Nanobody design against a Stentor coeruleus UBL3-like protein

The target is the UBL3-like ubiquitin domain-containing protein of Stentor coeruleus.

Target sequence: MISLNFIFPNTDQRIVKKYKSTDKIYQIKESLLSNLPSNINKNTIDYMRFFSMGKELSDSKTLSAYPLPDPSHPMPIHVHLLYLQTARVTPMCCDLCYIL

Starting nanobody, numbered sequentially along the chain: QVQLVESGGGLVQAGGSLRLSCAVSGRTDLIKNVGWFRQAPGKEREFVATISWNRGSTLYADSVKGRFTISRDTAKNMVFLQMNSLKIEDTALYYCAVLLLGVGRYPDRPSDYQYWGQGTQVTVSS

Co-folded model of the target and the binder:
């Protein structure tokens, strides 16, 4: 089991969870979507990128593909969120205005 | 975790029609897109069509535009592929797949889909 420390921009909340070295990165992302910081709504997220030690983690790779920098501490994972672009100005209003 | 079960495949003559169904279960709250892909023997898996779960927006491969229609019923967690004017070249194993919200990015790329069904065979004869 490997402990991951998920680091989100603009929040003090820390999410630390354990994963198997055989878990794929997309499985870890799926798990994190159920445990996001309280200020983040999963339904606004288009996709997320995981970075460790300046490298982006690939969804199809297992956690074991990436070196653990310090086994005595949770591996830091920087989470970069890209948000859904549903509308340009007032996202939900534009869909309603167009349909009416 | 998302599970997918395809059905509706079979043998059909060229020019005929067939309707595929995909039953989706599990964490359906995490679905961004449901797509259909196909694989003929000796070929790589190719994109056919995809539908966004929440908006119902569709995208089709050029080879099937005007002949195939993807639709979904979110109340029943079902996705359908209506295939009309079938050609011998449409013969393949057809898969439905789920692209997860927050994970996958490009809905026409098989590598962006995380969960796959077992496939249903479509055979078009002359």
């Amino acid at each position: 089991m490997i402990s991951l420390n998920f680091i989100f921009p603009n929040t003090d909340q820390r999410i630390v969870k354990k994963y198997k070295s055989t878990d794929k990165i997309y499985q870890i992302k799926e798990s994190l979507l159920s445990n996001l910081p309280s200020n983040i709504n999963k339904n606004t997220i288009d996709y997320m990128r995981f970075f460790s030690m300046g490298k982006e983690l690939s969804d199809s790779k297992t956690l074991s593909a990436y070196p653990l920098p310090d086994p005595s501490h949770p591996m830091p994972i920087h989470v970069h969120l890209l948000y859904l672009q549903t509308a340009r100005v007032t996202p939900m209003c534009c869909d309603l205005c167009y349909i009416l | 975790q998302v599970q997918l079960v395809e059905s509706g495949g079979g043998l059909v003559q060229a020019g005929g029609s067939l309707r595929l169904s995909c039953a989706v279960s599990g964490r359906t709250d995490l679905i961004k897109n449901v797509g259909w892909f196909r694989q003929a023997p000796g070929k790589e898996r190719e994109f056919v069509a995809t539908i966004s779960w929440n908006r119902g927006s569709t995208l089709y491969a050029d080879s099937v535009k005007g002949r195939f229609t993807i639709s979904r019923d979110t109340a029943k967690n079902m996705v359908f592929l209506q295939m009309n004017s079938l050609k011998i070249e449409d013969t393949a194993l057809y898969y439905c797949a789920v692209l997860l919200l927050g994970v996958g990015r490009y809905p026409d790329r098989p590598s962006d889909y995380q969960y796959w069904g077992q496939g249903t065979q479509v055979t078009v004869s002359s």

All structures and effects described here are computed predictions, and none has been confirmed by experiment.

Step 1. With Leu30→His + Leu101→Phe, predicted binding is weaker than for the starting design, which stays the reference. In that design, Leu30 in CDR1 lies against target Glu30, Leu33 and Lys42, while Leu101 in CDR3 grazes target Leu33 and the stretch from Lys42 to Asp46. The variant cannot be placed reliably. Two rings introduced beside the same patch may crowd it, but their effects cannot be separated.

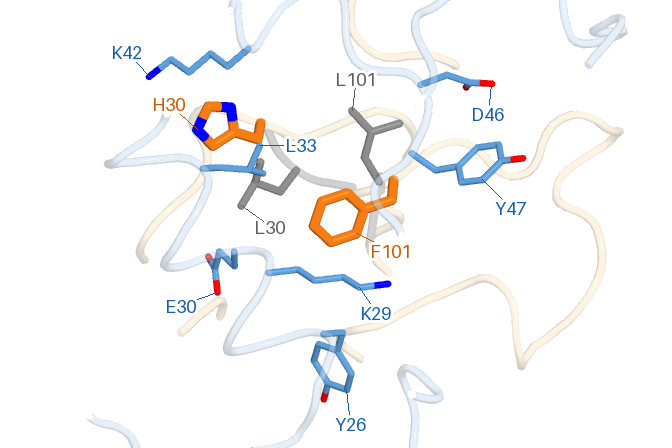
Leu30→His and Leu101→Phe near target Glu30, Leu33 and Lys42, with old side chains gray, new ones orange and target residues blue. The close-ups each come from a single predicted structure, whose polar contacts are dashed; the text goes by what most predictions agree on, which may be fewer bonds.

Step 2. Gly102→Ala + Tyr115→Arg is predicted to be damaging, and the reference is unchanged. In CDR3, Gly102 makes backbone hydrogen bonds with target strand residues Asp46 and Met48. Tyr115 rests against target helix residues Tyr26 and Glu30 and hydrogen-bonds to the latter. Arginine could pair with the glutamate but may be a poor substitute for the ring, although no dependable binding mode emerges to show this.

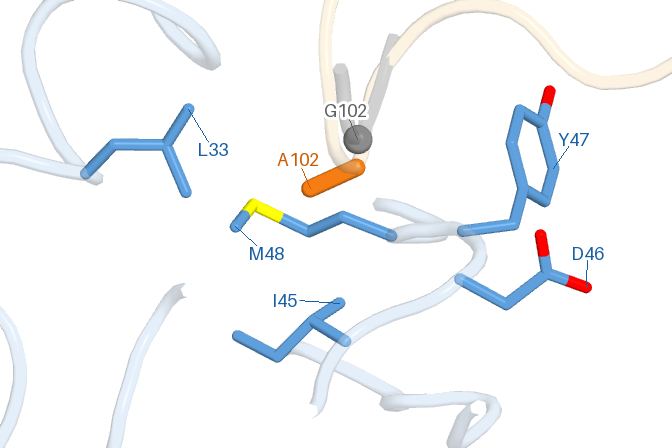
Gly102→Ala beside target Ile45, Asp46, Tyr47 and Met48.

Step 3. Leu30→His + Gly102→Ala + Ser111→Asp is predicted to boost binding and becomes the reference. His30 stays against target Glu30 and Leu33, trading contact with target Lys42 for a hydrogen bond to that glutamate. Ala102 keeps the backbone bond to target Met48, loses the one to Asp46 and adds a methyl group against Ile45. Position 111 in CDR3 has no lasting contact in either form. Since His30 and Ala102 are acceptable here, the earlier losses more likely involve Phe101 and Arg115.

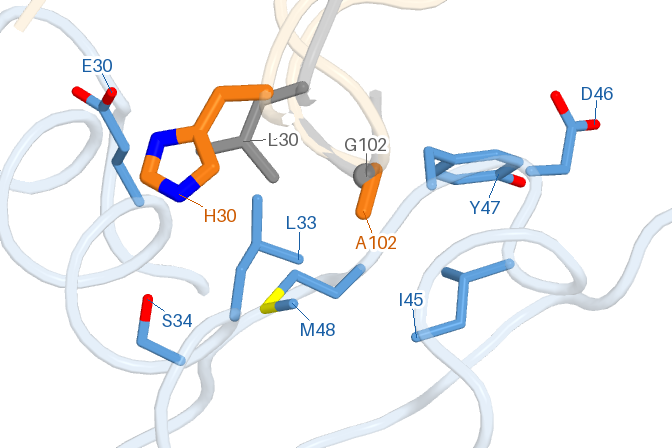
Leu30→His and Gly102→Ala with target Glu30, Leu33, Ile45 and Met48.

Step 4. Ala102→Gly + Val103→Leu is predicted to diminish binding sharply and is dropped. Glycine removes the methyl that meets target Ile45. Leucine lengthens a CDR3 side chain that already fits against Tyr26 and Lys29 on the target helix. The variant's position is uncertain, so a looser loop and crowding at the helix both remain possible explanations.

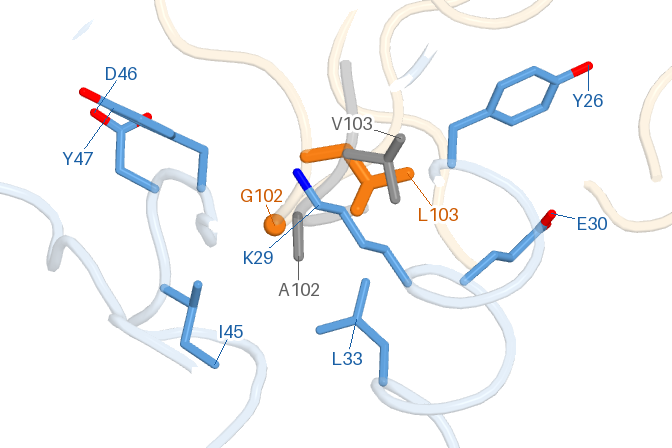
Ala102→Gly and Val103→Leu near target Tyr26, Lys29 and Ile45.

Step 5. For His30→Leu + Ala102→Gly, predicted binding is weaker, so the reference stands. Leu30 touches target Leu33 and Lys42 but cannot hydrogen-bond to target Glu30. Gly102 regains the backbone bond to target Asp46 and gives up Ile45. A close approach of like charges, between binder Arg27 and target Lys42, also disappears without rescuing the variant. Because Asp111 is still present, this step supports His30 and Ala102 as a pair, without dividing the credit between them.

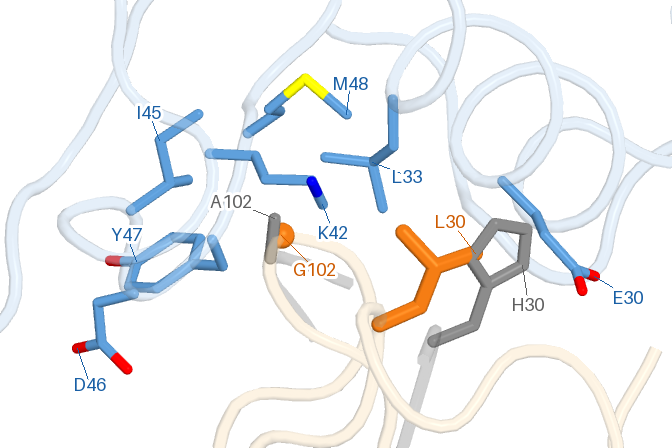
His30→Leu and Ala102→Gly with target Glu30, Leu33, Lys42 and Ile45.

Step 6. Arg27→Asn + Ser52→Asn is predicted to be advantageous, and both changes enter the reference. Neutral Asn27 in CDR1 only brushes target Glu30 and removes the positive charge beside target Lys42. His30 turns from that glutamate to lie against the lysine and hydrogen-bond with it. Binder Asp29 loses its salt bridge to the same lysine, while binder Arg105 gains one to target Asp46. Position 52 in CDR2 makes no persistent contact before or after. Relief of repulsion is a plausible cause, though it is not isolated.

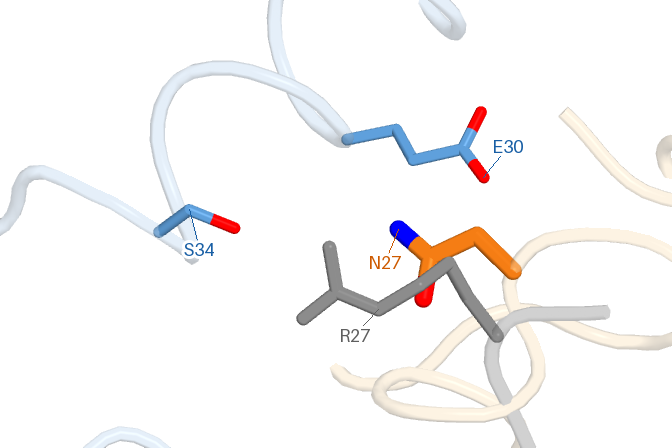
Arg27→Asn near target Glu30 and Ser34.

Step 7. Asp29→Asn + Tyr115→Phe makes predicted binding much weaker and is not kept. Asp29 in CDR1 has a backbone hydrogen bond to target Lys42, which asparagine could in principle retain, but the negative charge near that lysine goes. Phenylalanine keeps the ring at 115 and lacks the hydroxyl that can bond to target Glu30. No reliable complex is obtained, suggesting that at least one of these polar features matters.

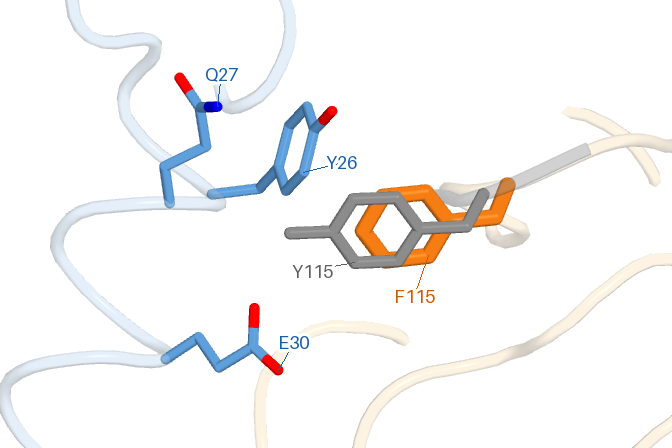
Tyr115→Phe beside target Tyr26, Gln27 and Glu30.

Step 8. Asp29→Asn + Gly104→Arg + Tyr106→His is predicted to be very damaging, leaving the reference as it is. In CDR3, Gly104 skims target Asp46 and Tyr106 has no regular partner. Arginine adds bulk where glycine may allow a tight turn, and the variant finds no well-defined placement. Asn29 is shared with the previous step, which makes it a suspect without establishing it as the cause.

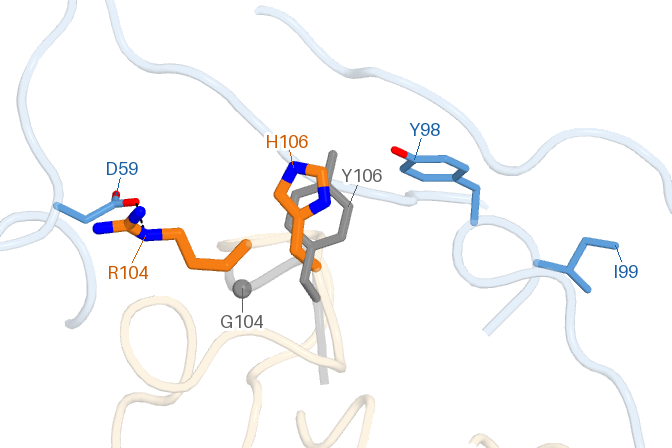
Gly104→Arg and Tyr106→His with target Asp59, Tyr98 and Ile99.

Step 9. Leu100→Gln + Val103→Ser is predicted to diminish binding greatly and is set aside. Binder Leu100 in CDR3 covers part of target Glu30, and Val103 sits against target Tyr26 and Lys29. Even charged residues offer nonpolar surface along their carbon chains, and polar replacements probably cover it less well. The variant's own contacts cannot be determined with confidence.

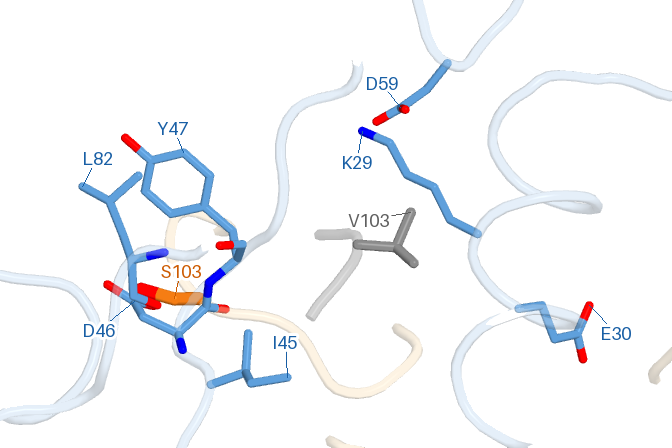
Val103→Ser, laid onto the reference pose, near target Lys29, Glu30 and Ile45.

Step 10. With Asn52→Tyr + Ala102→Leu, predicted binding is far weaker, and the reference holds. Leu102 keeps the contact with target Ile45 and the backbone bond to Met48, and also reaches target Leu33 and Lys42. However, the nanobody moves and His30 loses its hold on that lysine. Tyr52, like the asparagine, finds no stable partner. The larger side chain at 102 may gain its contacts by displacing CDR1.

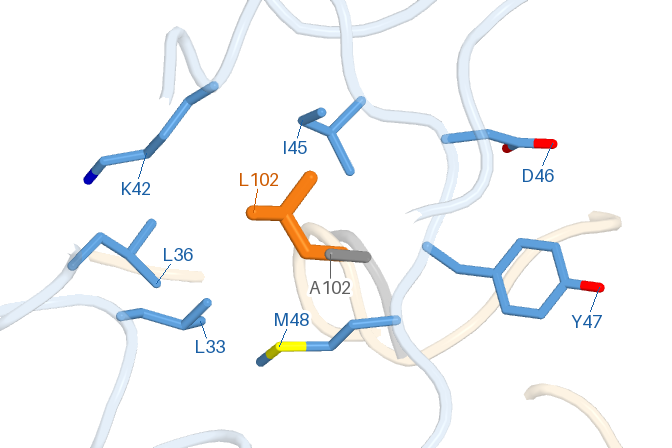
Ala102→Leu among target Leu33, Lys42, Ile45 and Met48.

Step 11. Arg55→Tyr + Leu99→Arg gives stronger predicted binding and is carried forward as the reference. Binder Leu99 in CDR3 has no sustained contact, whereas Arg99 hydrogen-bonds to the backbone of target Leu100, the last residue of the chain shown. Position 55 in CDR2 stays free of lasting contacts. A long, positive hydrogen-bond donor suits a chain end, so Arg99 offers the clearer explanation, although Tyr55 may contribute indirectly.

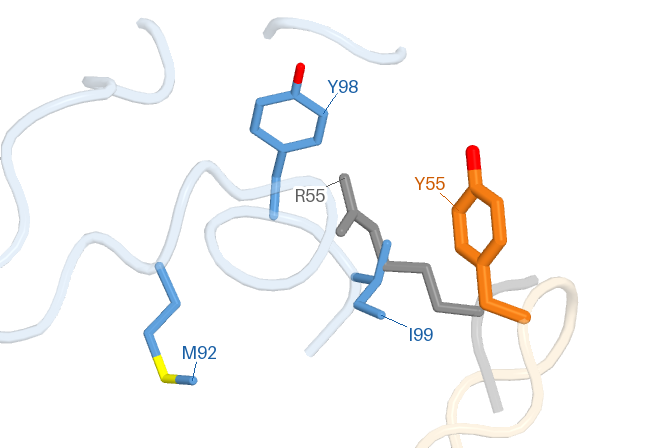
Arg55→Tyr with target Met92, Tyr98 and Ile99.

Step 12. Ser57→Asn + Pro107→Leu is predicted to be strongly damaging and is discarded. In the reference, Ser57 in CDR2 touches target Ile99 and hydrogen-bonds to its backbone, while Pro107 in CDR3 lies against target Leu100. Neither replacement keeps these contacts. The nanobody repositions, losing the bonds from Arg99 to target Leu100 and from Asp29 to target Lys42. New contacts, Ala102 with target Leu33 and Tyr47 and Val103 with target Asp59, apparently cannot make up for this.

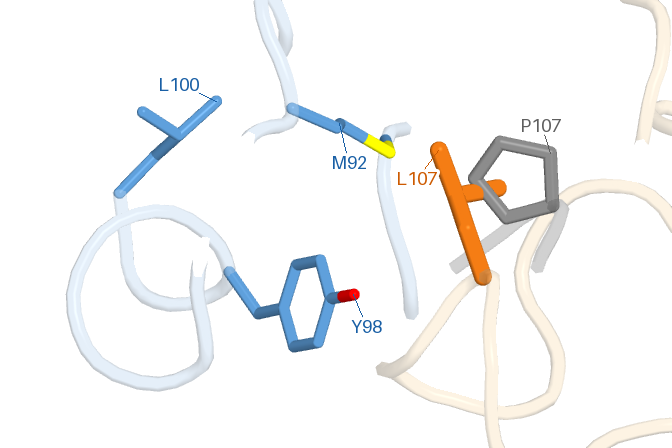
Pro107→Leu near target Met92, Tyr98 and Leu100.

Step 13. Tyr55→Met + Arg99→Trp is predicted to diminish binding markedly, so the reference remains. Neither new residue engages the target consistently. The bond from binder position 99 to the target Leu100 backbone is gone, the nanobody settles differently, and Pro107 leaves that leucine too. This fits a role for Arg99 in holding the target's tail, but position 55 again changes alongside it.

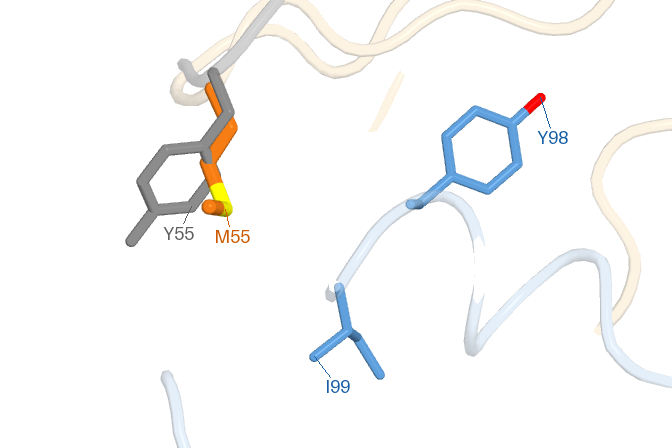
Tyr55→Met near target Tyr98 and Ile99.

Step 14. Predicted binding is weaker with Asn27→Asp + Ser57→Phe, and neither change is kept. Asp27 loses the light touch on target Glu30, perhaps through repulsion between the acids. Phe57 reaches target Leu96 as well as Ile99 but gives up the hydrogen bond to the Ile99 backbone. Together with step 12, this suggests that serine's small size and hydroxyl suit the site.

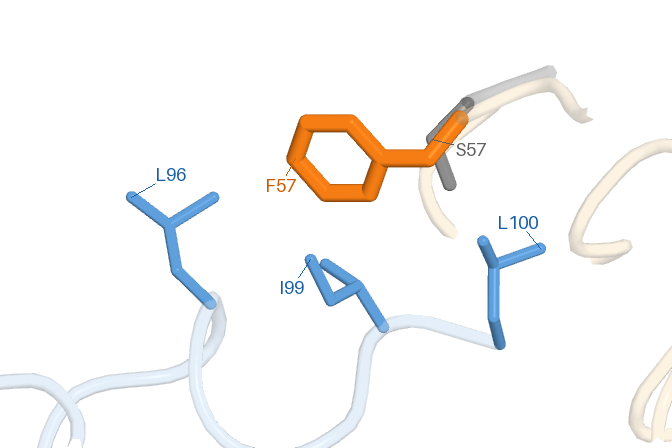
Ser57→Phe beside target Leu96, Ile99 and Leu100.

Step 15. Gly104→Pro + Arg105→Tyr is predicted to be severely damaging and is not adopted. In the reference, Gly104 passes lightly by target Asp46 and Arg105 lies along target Tyr47. Proline restricts the backbone close to where CDR3 pairs with the target strand, and tyrosine removes a positive charge near the aspartate. Either could matter, but the modelled complex is too uncertain to tell.

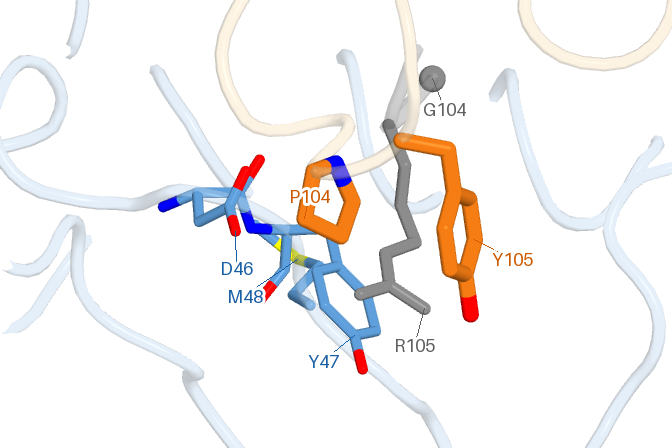
Gly104→Pro and Arg105→Tyr, laid onto the reference pose, beside target Asp46, Tyr47 and Met48.

Step 16. His30→Val + Leu59→Thr leaves predicted binding much weaker, and the reference is retained. His30 lies against target Leu33 and Lys42 and, in this reference, hydrogen-bonds to target Ser34 and Lys42. Valine has no polar side-chain atoms and touches only target Glu30. In CDR2, the shorter Thr59 loses leucine's contact with target Leu100. Pro107 also leaves that residue, and Asp29 loses its bond to target Lys42. Ala102 gains target Leu33, but two separate parts of the interface appear to loosen.

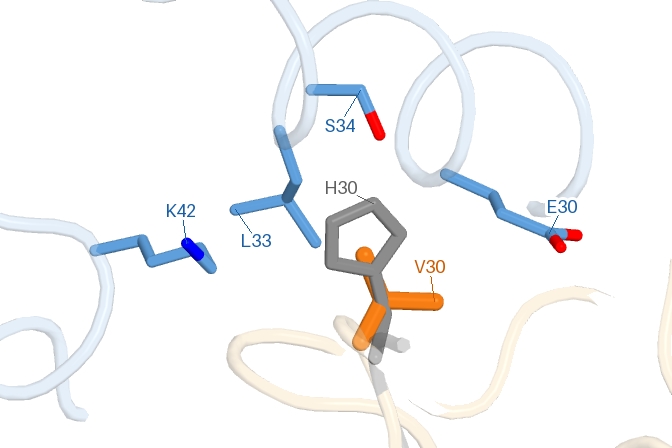
His30→Val with target Glu30, Leu33, Ser34 and Lys42.

Step 17. Asn27→Leu + Arg105→Asp is predicted to diminish binding substantially and is rejected. Locally little differs: Leu27 still grazes target Glu30, and Asp105 still meets target Tyr47. Binder Lys32 gains a salt bridge to target Asp46, and Ala102 gains target Leu33 and Tyr47. Against that, Asp29 and His30 lose contacts with target Lys42, and Arg99 loses its bond to target Leu100. Reversing the charge near target Asp46 may disturb the fit, though Leu27 cannot be excluded.

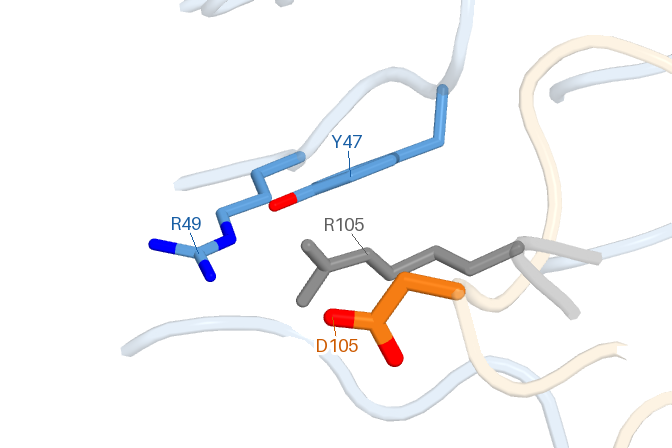
Arg105→Asp beside target Tyr47 and Arg49.

The best design is the one from step 11, carrying Arg27→Asn + Leu30→His + Ser52→Asn + Arg55→Tyr + Leu99→Arg + Gly102→Ala + Ser111→Asp. Its predicted binding is much stronger than that of the starting design, and its interface is modelled with moderate confidence.

Final sequence: QVQLVESGGGLVQAGGSLRLSCAVSGNTDHIKNVGWFRQAPGKEREFVATINWNYGSTLYADSVKGRFTISRDTAKNMVFLQMNSLKIEDTALYYCAVRLLAVGRYPDRPDDYQYWGQGTQVTVSS

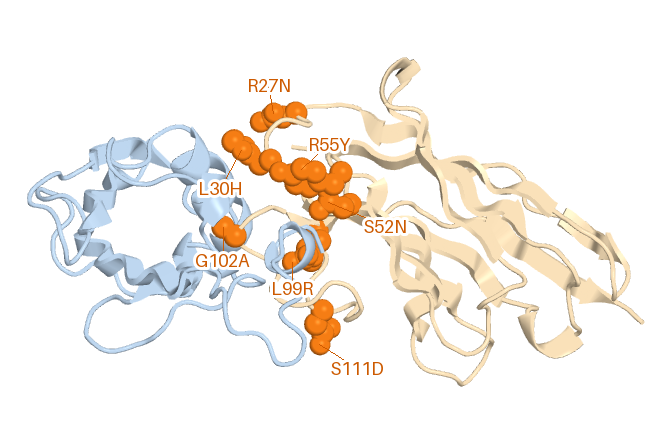
The whole final complex, with the target pale blue, the binder pale orange and side chains that differ from the start as orange spheres.

The predictions favor a binder that holds the target's helical face, strand edge and tail together, although every step combines changes and single-residue preferences are inferred. Against target Tyr26, Lys29 and Glu30, they favor nonpolar binder side chains at Leu100 and Val103, with Gln114 alongside and Tyr115 supplying both a ring and a hydroxyl. Around target Leu33, Ser34 and Lys42, they favor His30, which can both pack and hydrogen-bond, with Asp29, Leu101 and a small neutral residue at 27 nearby.

At the strand edge, the preference is for Ala102, which meets target Ile45 and pairs with the Met48 backbone, followed by a flexible Gly104 and by Arg105 against target Tyr47. At the tail, target Ile99 and Leu100 take backbone hydrogen bonds from binder Asn52, Ser57 and Arg99, and side-chain cover from Lys32, Leu59 and Pro107.

The predictions argue against a positive charge beside target Lys42, an acid at binder position 105, extra bulk at positions 101 to 104, and polar replacements for the nonpolar residues facing the helix. Added contacts do not appear to pay when they cost the hold on target Lys42 or the hydrogen bonds to the tail.